The starting design was a 120-residue nanobody (VHH), modelled with all three of its CDR loops against a bacterial YgiT-type zinc finger domain-containing protein.

Target sequence: MDCFHCKSKMVKGMAPFSADRNGYHISWESIPAWVCPQCGEVYFEEDEVNHIQKALEKIDLETVALTSGTASR

Starting nanobody: DVQLVESGGGLVQAGGSLRLSCAASGFIFQVYVMYWGRQAPGKGREWVSGISLSGGHAAYASSVKGRFTISRDNAKNTLYLQMNNLKPEDTALYYCAKASLKYPSEPDYWGQGTQVTVSS

The two are predicted to dock like this:
Amino acid sequence: MDCFHCKSKMVKGMAPFSADRNGYHISWESIPAWVCPQCGEVYFEEDEVNHIQKALEKIDLETVALTSGTASR
Amino acid sequence: DVQLVESGGGLVQAGGSLRLSCAASGFIFQVYVMYWGRQAPGKGREWVSGISLSGGHAAYASSVKGRFTISRDNAKNTLYLQMNNLKPEDTALYYCAKASLKYPSEPDYWGQGTQVTVSS
């Protein structure tokens, strides 16, 4: 995998992921990722992104339920 | 479903400015490289600008460098293009694009576009 900015070959490692969502903030401190050794940009693979997406979708639904369904307009 | 919806286009005089927005939904916006492209009437698509996941690195076509600024707000799932000192040659349909995860240099989805028309 090549870095968007540097065009250099990326190195497999671990990186944090965090997101600010409507009604909550979530982070994982250590997720498998590609890291650019020159600029430090982080790229996640499909498997990791799919797990994150499923988790966020579930938490979004529960957040709406907790706040009486006023989210998502 | 992946959606990219561009807005902010319009008619502007040469030397003027516009700010384009691209609202993203149906995917985790913050983990993708994003692009702006344009297509003038009767011409092929032209790459305009790209931005890294964090927004920390941007690249520009030589024809727009110094005049256009790409940015992103990952909390709002929105991509922006600030276009300054517009020229008639900038007249085009402007569209945002999402890169693939595996090949960040290769767009795999494009929006419908927003028209920018620059009069002299």

Residues are numbered sequentially along each chain, not by an antibody scheme. In the binder's CDR1, Ile28, Gln30 and Val31 gathered around target Phe17 and the neighbouring helix, while Val33 and Tyr35 met target Phe4. In CDR2, Ser52 and Ser54 hydrogen-bonded to target Glu41, Leu53 rested on target Tyr43, and His57 lay by target His5, Cys39 and Glu41. CDR3 set Leu101 against the helix and Pro104 against target Tyr43.

Every structure and binding effect here was computed, so each is a plausible guess rather than a measurement. Each variant was built on the running best, initially this design.

## His57Arg and Leu101Gly

For His57Arg with Leu101Gly, the computed result was weaker binding. Binder His57 had touched target His5, Cys39 and Glu41, and binder Leu101 had covered Glu46 and Val49 on the target helix. The variant could not be placed reliably, so its new contacts were unknown. Removing a hydrophobic side chain was a plausible cost, but the two mutations could not be judged separately.

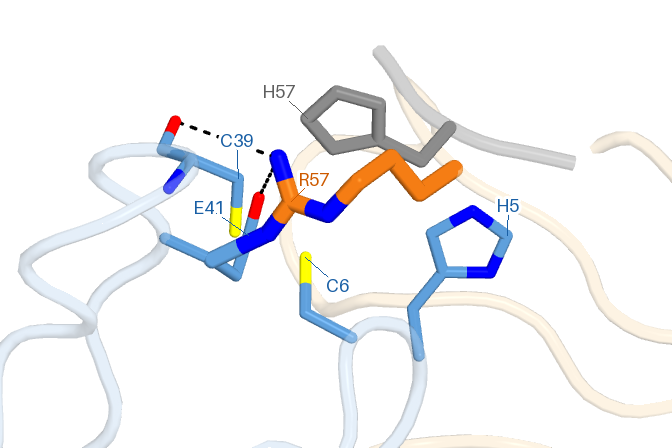
His57Arg near target His5, Cys6, Cys39 and Glu41, with the old side chain in gray, the new one in orange and target residues in blue. These views use one predicted model apiece and draw its polar contacts as dashes; the text goes by what most predictions agree on, which may be fewer bonds.

## Val31Ile

There was reason to expect that Val31Ile weakened binding. The binder's valine had sat against target Phe17 and Val49. Isoleucine adds only a methylene group, so the result hinted at a site with little spare room, although no dependable model of the complex emerged to show this.

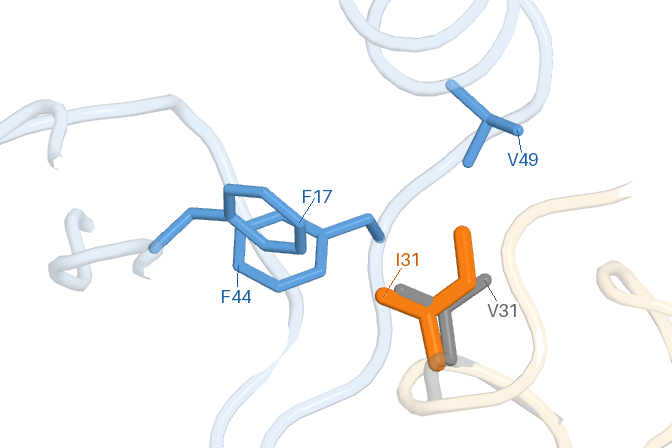
Val31Ile beside target Phe17, Phe44 and Val49.

## Gln30Trp

The binder with Gln30Trp was predicted to underperform the running best. Its glutamine had lain along target Phe17 and Ala19 and hydrogen-bonded to the backbone of target Ser18. A rigid indole may have been a poor substitute for a slim amide beside this strand, but the variant's position on the target was too uncertain to tell.

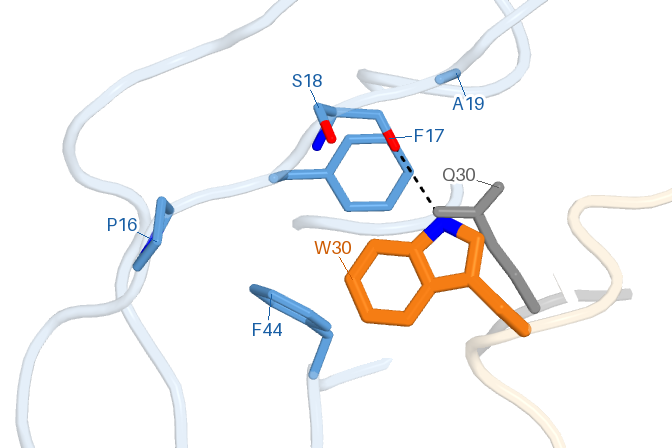
Gln30Trp with target Phe17, Ser18, Ala19 and nearby residues.

## Ile28Leu

The modelled interaction with the target benefited from Ile28Leu, and this variant became the running best. Binder Ile28 had touched target Phe17, Ile52 and Gln53. Leucine kept Phe17 and Ile52 but exchanged the polar Gln53 for Val49. The two side chains are the same size and differ in where they branch, so leucine's shape probably suited this hydrophobic patch better.

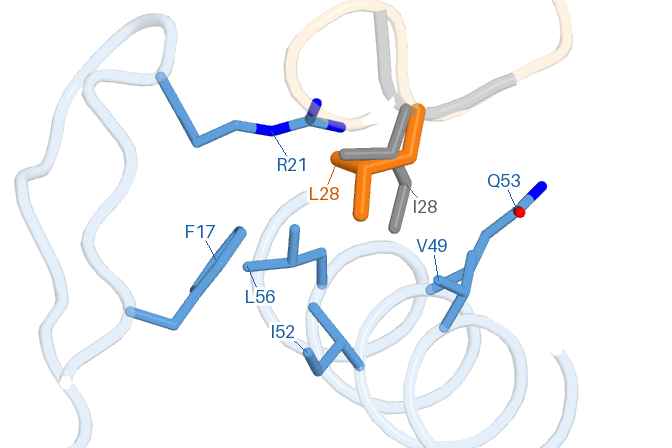
Ile28Leu among target Phe17, Val49, Ile52, Gln53 and their neighbours.

## Val31Leu and Leu101His

After Val31Leu and Leu101His, the predicted affinity was much lower. In the running best, binder Val31 nestled against target Phe17, Phe44 and Val49, and binder Leu101 against target Glu46 and Val49. No trustworthy arrangement was found for the variant. Crowding at position 31, a more polar ring at 101, or both could have been responsible.

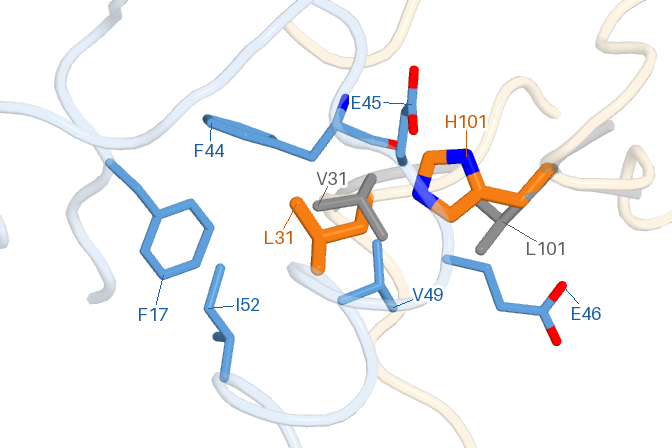
Val31Leu and Leu101His with target Phe17, Phe44, Glu45, Glu46, Val49 and Ile52.

## Val31Trp and Ser52His

Predicted binding by the variant with Val31Trp and Ser52His trailed far behind that of the running best. Large rings replaced both the valine facing target Phe17, Phe44 and Val49 and the serine bonded to target Glu41. Either could have obstructed a close approach, but without a reliable complex this remained an inference.

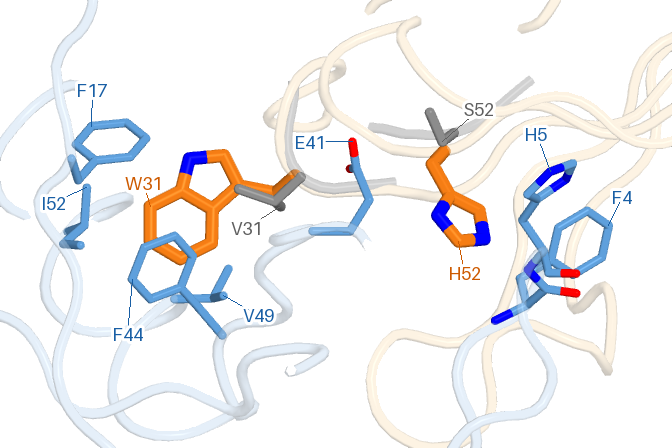
Val31Trp and Ser52His with target residues including Phe17, Glu41, Phe44 and Val49.

## Val33Thr and Leu53Pro

For Val33Thr with Leu53Pro, the computation gave much tighter binding, and both joined Leu28 in the running best. Binder Thr33 touched target Phe4, as valine had. Binder Pro53 kept leucine's contact with target Tyr43 and also reached target Glu41, which gained a hydrogen bond from the backbone of binder Ser54. Proline restricts the backbone and may have held CDR2 in a shape suited to that glutamate, although this variant alone could not divide the credit.

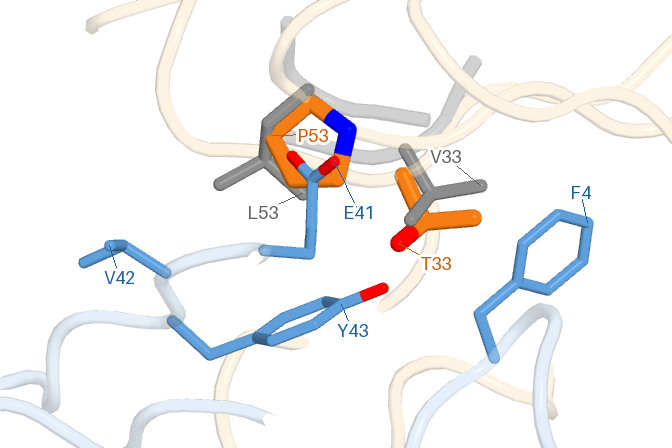
Val33Thr and Leu53Pro beside target Phe4, Glu41, Val42 and Tyr43.

## Thr33Val and Tyr103Asp

Thr33Val and Tyr103Asp together were expected to make binding neither appreciably stronger nor weaker, so the running best stood. The restored valine touched target Tyr43 as well as Phe4, while binder position 103 made no lasting contact as either tyrosine or aspartate. The threonine hydroxyl therefore seemed dispensable. That pointed to binder Pro53 as the likelier source of the preceding gain, unless the two mutations here had offset each other.

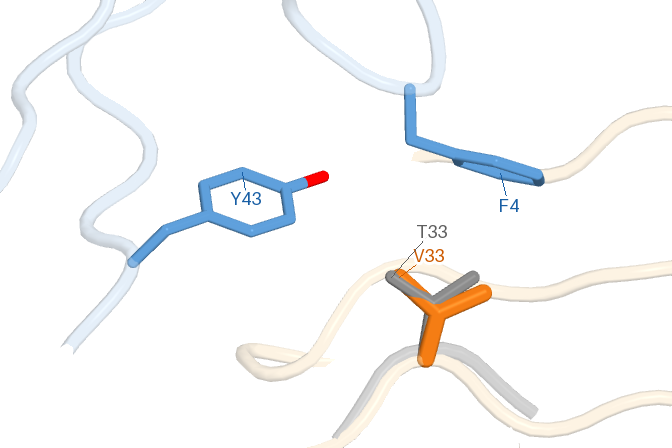
Thr33Val next to target Phe4 and Tyr43.

## Pro104Ala

The binder with Pro104Ala fell short of the running best in predicted binding. Its proline had rested against target Met1 and Tyr43, whereas alanine only grazed Tyr43. Proline rings sit well on aromatic side chains and also stiffen loops, so the mutation may have cost both contact surface and order in CDR3.

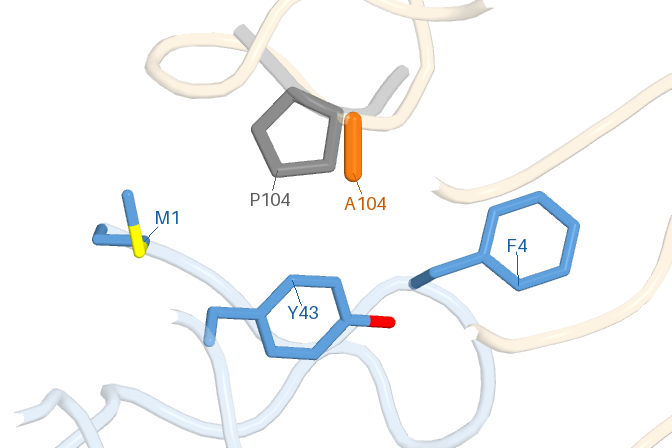
Pro104Ala near target Met1, Phe4 and Tyr43.

## His57Phe

The computed interaction with the target suffered from His57Phe. Phenylalanine touched target His5 and Cys39 just as histidine had, so the contacts did not explain the loss. A somewhat larger, wholly nonpolar ring may have been less welcome beside these target loops.

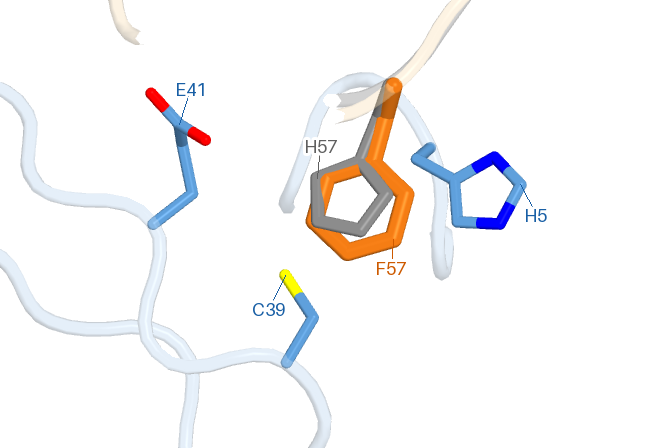
His57Phe beside target His5, Cys39 and Glu41.

## His57Ser

After His57Ser, the predicted affinity was about the same, and the running best kept its histidine. Serine still met target His5 but no longer reached Cys39, apparently at little cost. Taken with the phenylalanine result, this suggested that polarity mattered more than a ring at binder position 57.

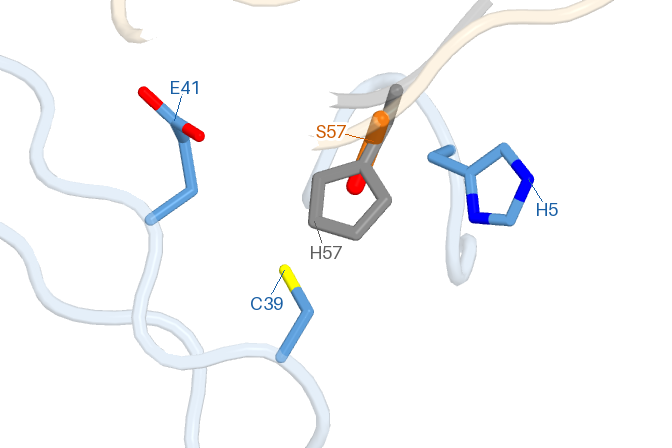
His57Ser beside target His5, Cys39 and Glu41.

## Ser52Asp

Modelled binding by the Ser52Asp variant trailed that of the running best. The binder's serine had hydrogen-bonded to target Glu41. Aspartate instead brought a negative charge close to that carboxylate and formed a hydrogen bond with target Tyr43. Repulsion and the loss of the original bond probably outweighed the new one.

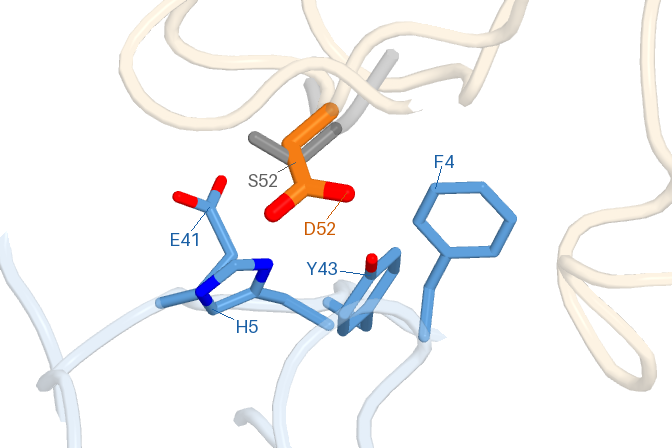
Ser52Asp with target Phe4, His5, Glu41 and Tyr43.

## Leu101Val

The computed effect of Leu101Val was much weaker binding. The binder's leucine had spanned Glu46 and Val49 on the target helix. Valine kept Val49 but touched the loop residue Glu45 in place of Glu46. Since both side chains are hydrophobic, leucine's longer reach along the helix was probably what counted.

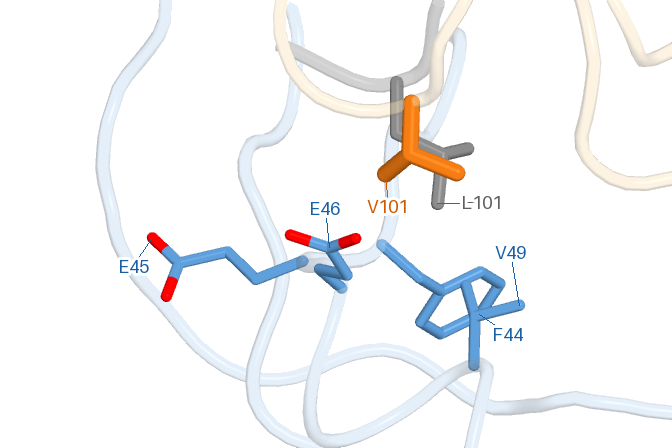
Leu101Val near target Phe44, Glu45, Glu46 and Val49.

## Val31Met

There was reason to expect that Val31Met made binding far weaker. Methionine kept valine's contacts with target Phe17, Phe44 and Val49 and extended to target Ile52, but binder Leu28 lost its hold on target Phe17 and Val49. The longer side chain seemed to displace its own neighbour, in keeping with the losses in every variant that enlarged position 31. An added contact can cost more than it brings.

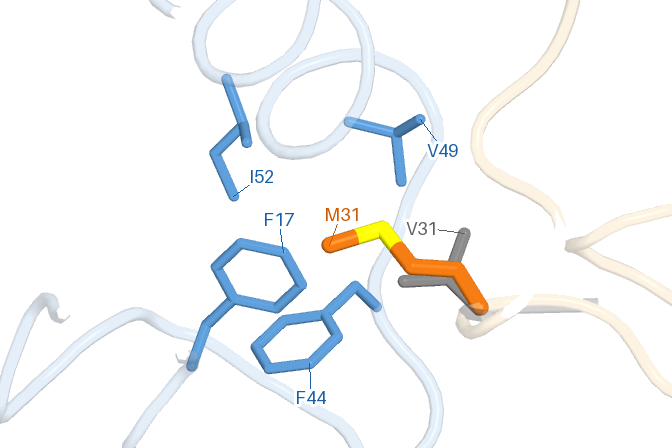
Val31Met among target Phe17, Phe44, Val49 and Ile52.

## Leu28Phe and Tyr35Pro

The binder with Leu28Phe and Tyr35Pro was predicted to underperform the running best by a wide margin. Phe28 kept target Phe17 and Ile52 but traded Val49 for Leu56, and binder Val31 lost touch with target Phe17. Pro35 gave up tyrosine's contact with target Phe4, which binder Ala59 now met. The bulkier ring may have disturbed the hydrophobic cluster, and proline may have distorted the nanobody's strand, but neither effect was isolated.

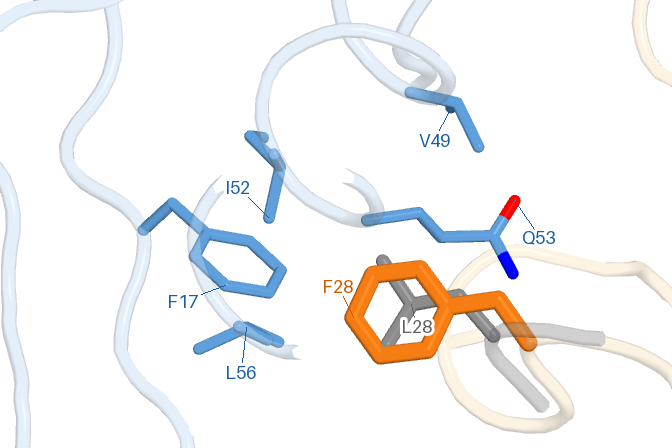
Leu28Phe with target Phe17, Val49, Ile52, Gln53 and Leu56.

## Leu28Ile and Gly50Gln

With Leu28Ile and Gly50Gln, the predicted interaction suffered. Isoleucine again touched target Gln53 in place of Val49, and the backbone of binder Gly26 gained a hydrogen bond to that glutamine. Binder Gln50 pressed against target Phe4, which glycine had only brushed. Elsewhere, binder Ser52 reached target His5, and binder Pro104 shifted from target Tyr43 to Phe4. The loss agreed with the earlier preference for Leu28, leaving the effect of Gln50 unresolved.

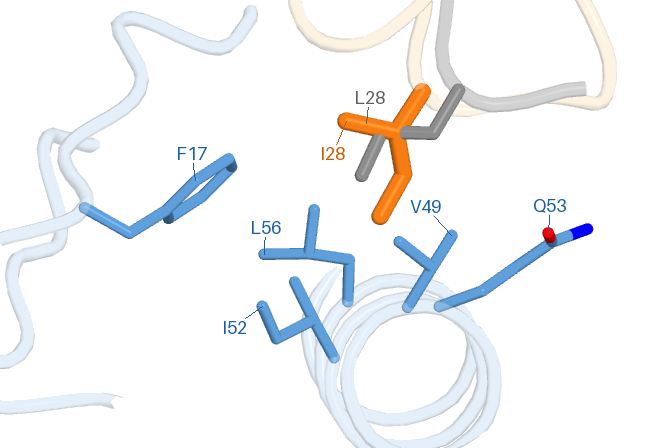
Leu28Ile with target Phe17, Val49, Ile52, Gln53 and Leu56.

## Gln30Glu

After Gln30Glu, the expected affinity was lower. Glutamate stayed against target Phe17 but lost glutamine's contact with target Ala19 and its hydrogen bond to the Ser18 backbone. Although the two side chains have nearly the same shape, a carboxylate cannot donate a hydrogen bond as an amide can, which probably mattered beside this strand.

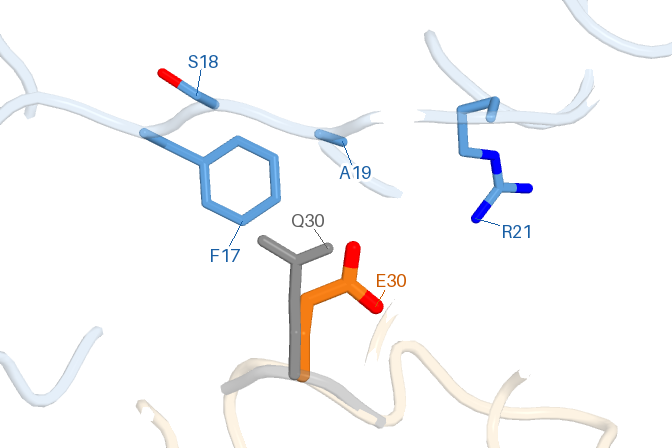
Gln30Glu near target Phe17, Ser18, Ala19 and Arg21.

## The final design and the target's preferences

The best design overall carried Ile28Leu, Val33Thr and Leu53Pro. Its predicted binding was far better than that of the starting design, although its interface was modelled with only moderate confidence.

Final nanobody: DVQLVESGGGLVQAGGSLRLSCAASGFLFQVYTMYWGRQAPGKGREWVSGISPSGGHAAYASSVKGRFTISRDNAKNTLYLQMNNLKPEDTALYYCAKASLKYPSEPDYWGQGTQVTVSS

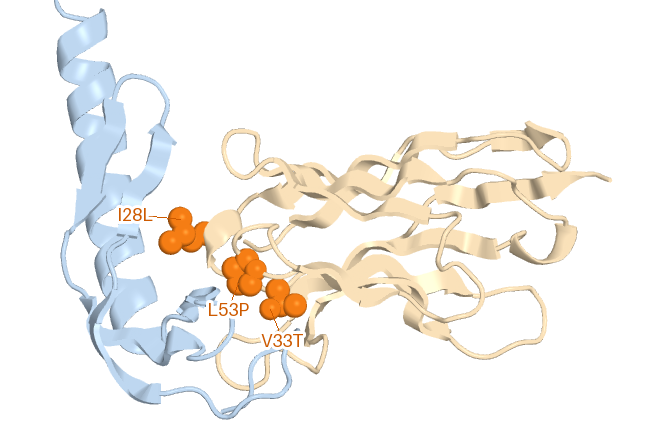
The whole final complex, with the target in pale blue, the binder in pale orange and the side chains from Ile28Leu, Val33Thr and Leu53Pro as orange spheres.

On the hydrophobic patch formed by target Phe17, Phe44, Val49 and Ile52, the predictions favored closely fitted aliphatic side chains: leucine at binder position 28, a compact valine at 31 and a leucine at 101 long enough to lie along the helix. Beside them, they favored the amide of binder Gln30 for bonding to the target backbone.

Around target Glu41, the preferred arrangement was small hydrogen-bond donors at binder positions 52 and 54, probably helped by proline at 53. Binder Pro104 covered target Met1 and Tyr43, while binder Tyr35 and either threonine or valine at 33 met target Phe4. Binder position 57 accepted histidine or serine.

The predictions argued against enlarging binder position 31, shortening 101, removing the proline ring at 104, placing an acid at 30 or 52, and introducing tryptophan at 30 or phenylalanine at 57. Overall, they favored matched shape and well-placed hydrogen bonds over added bulk.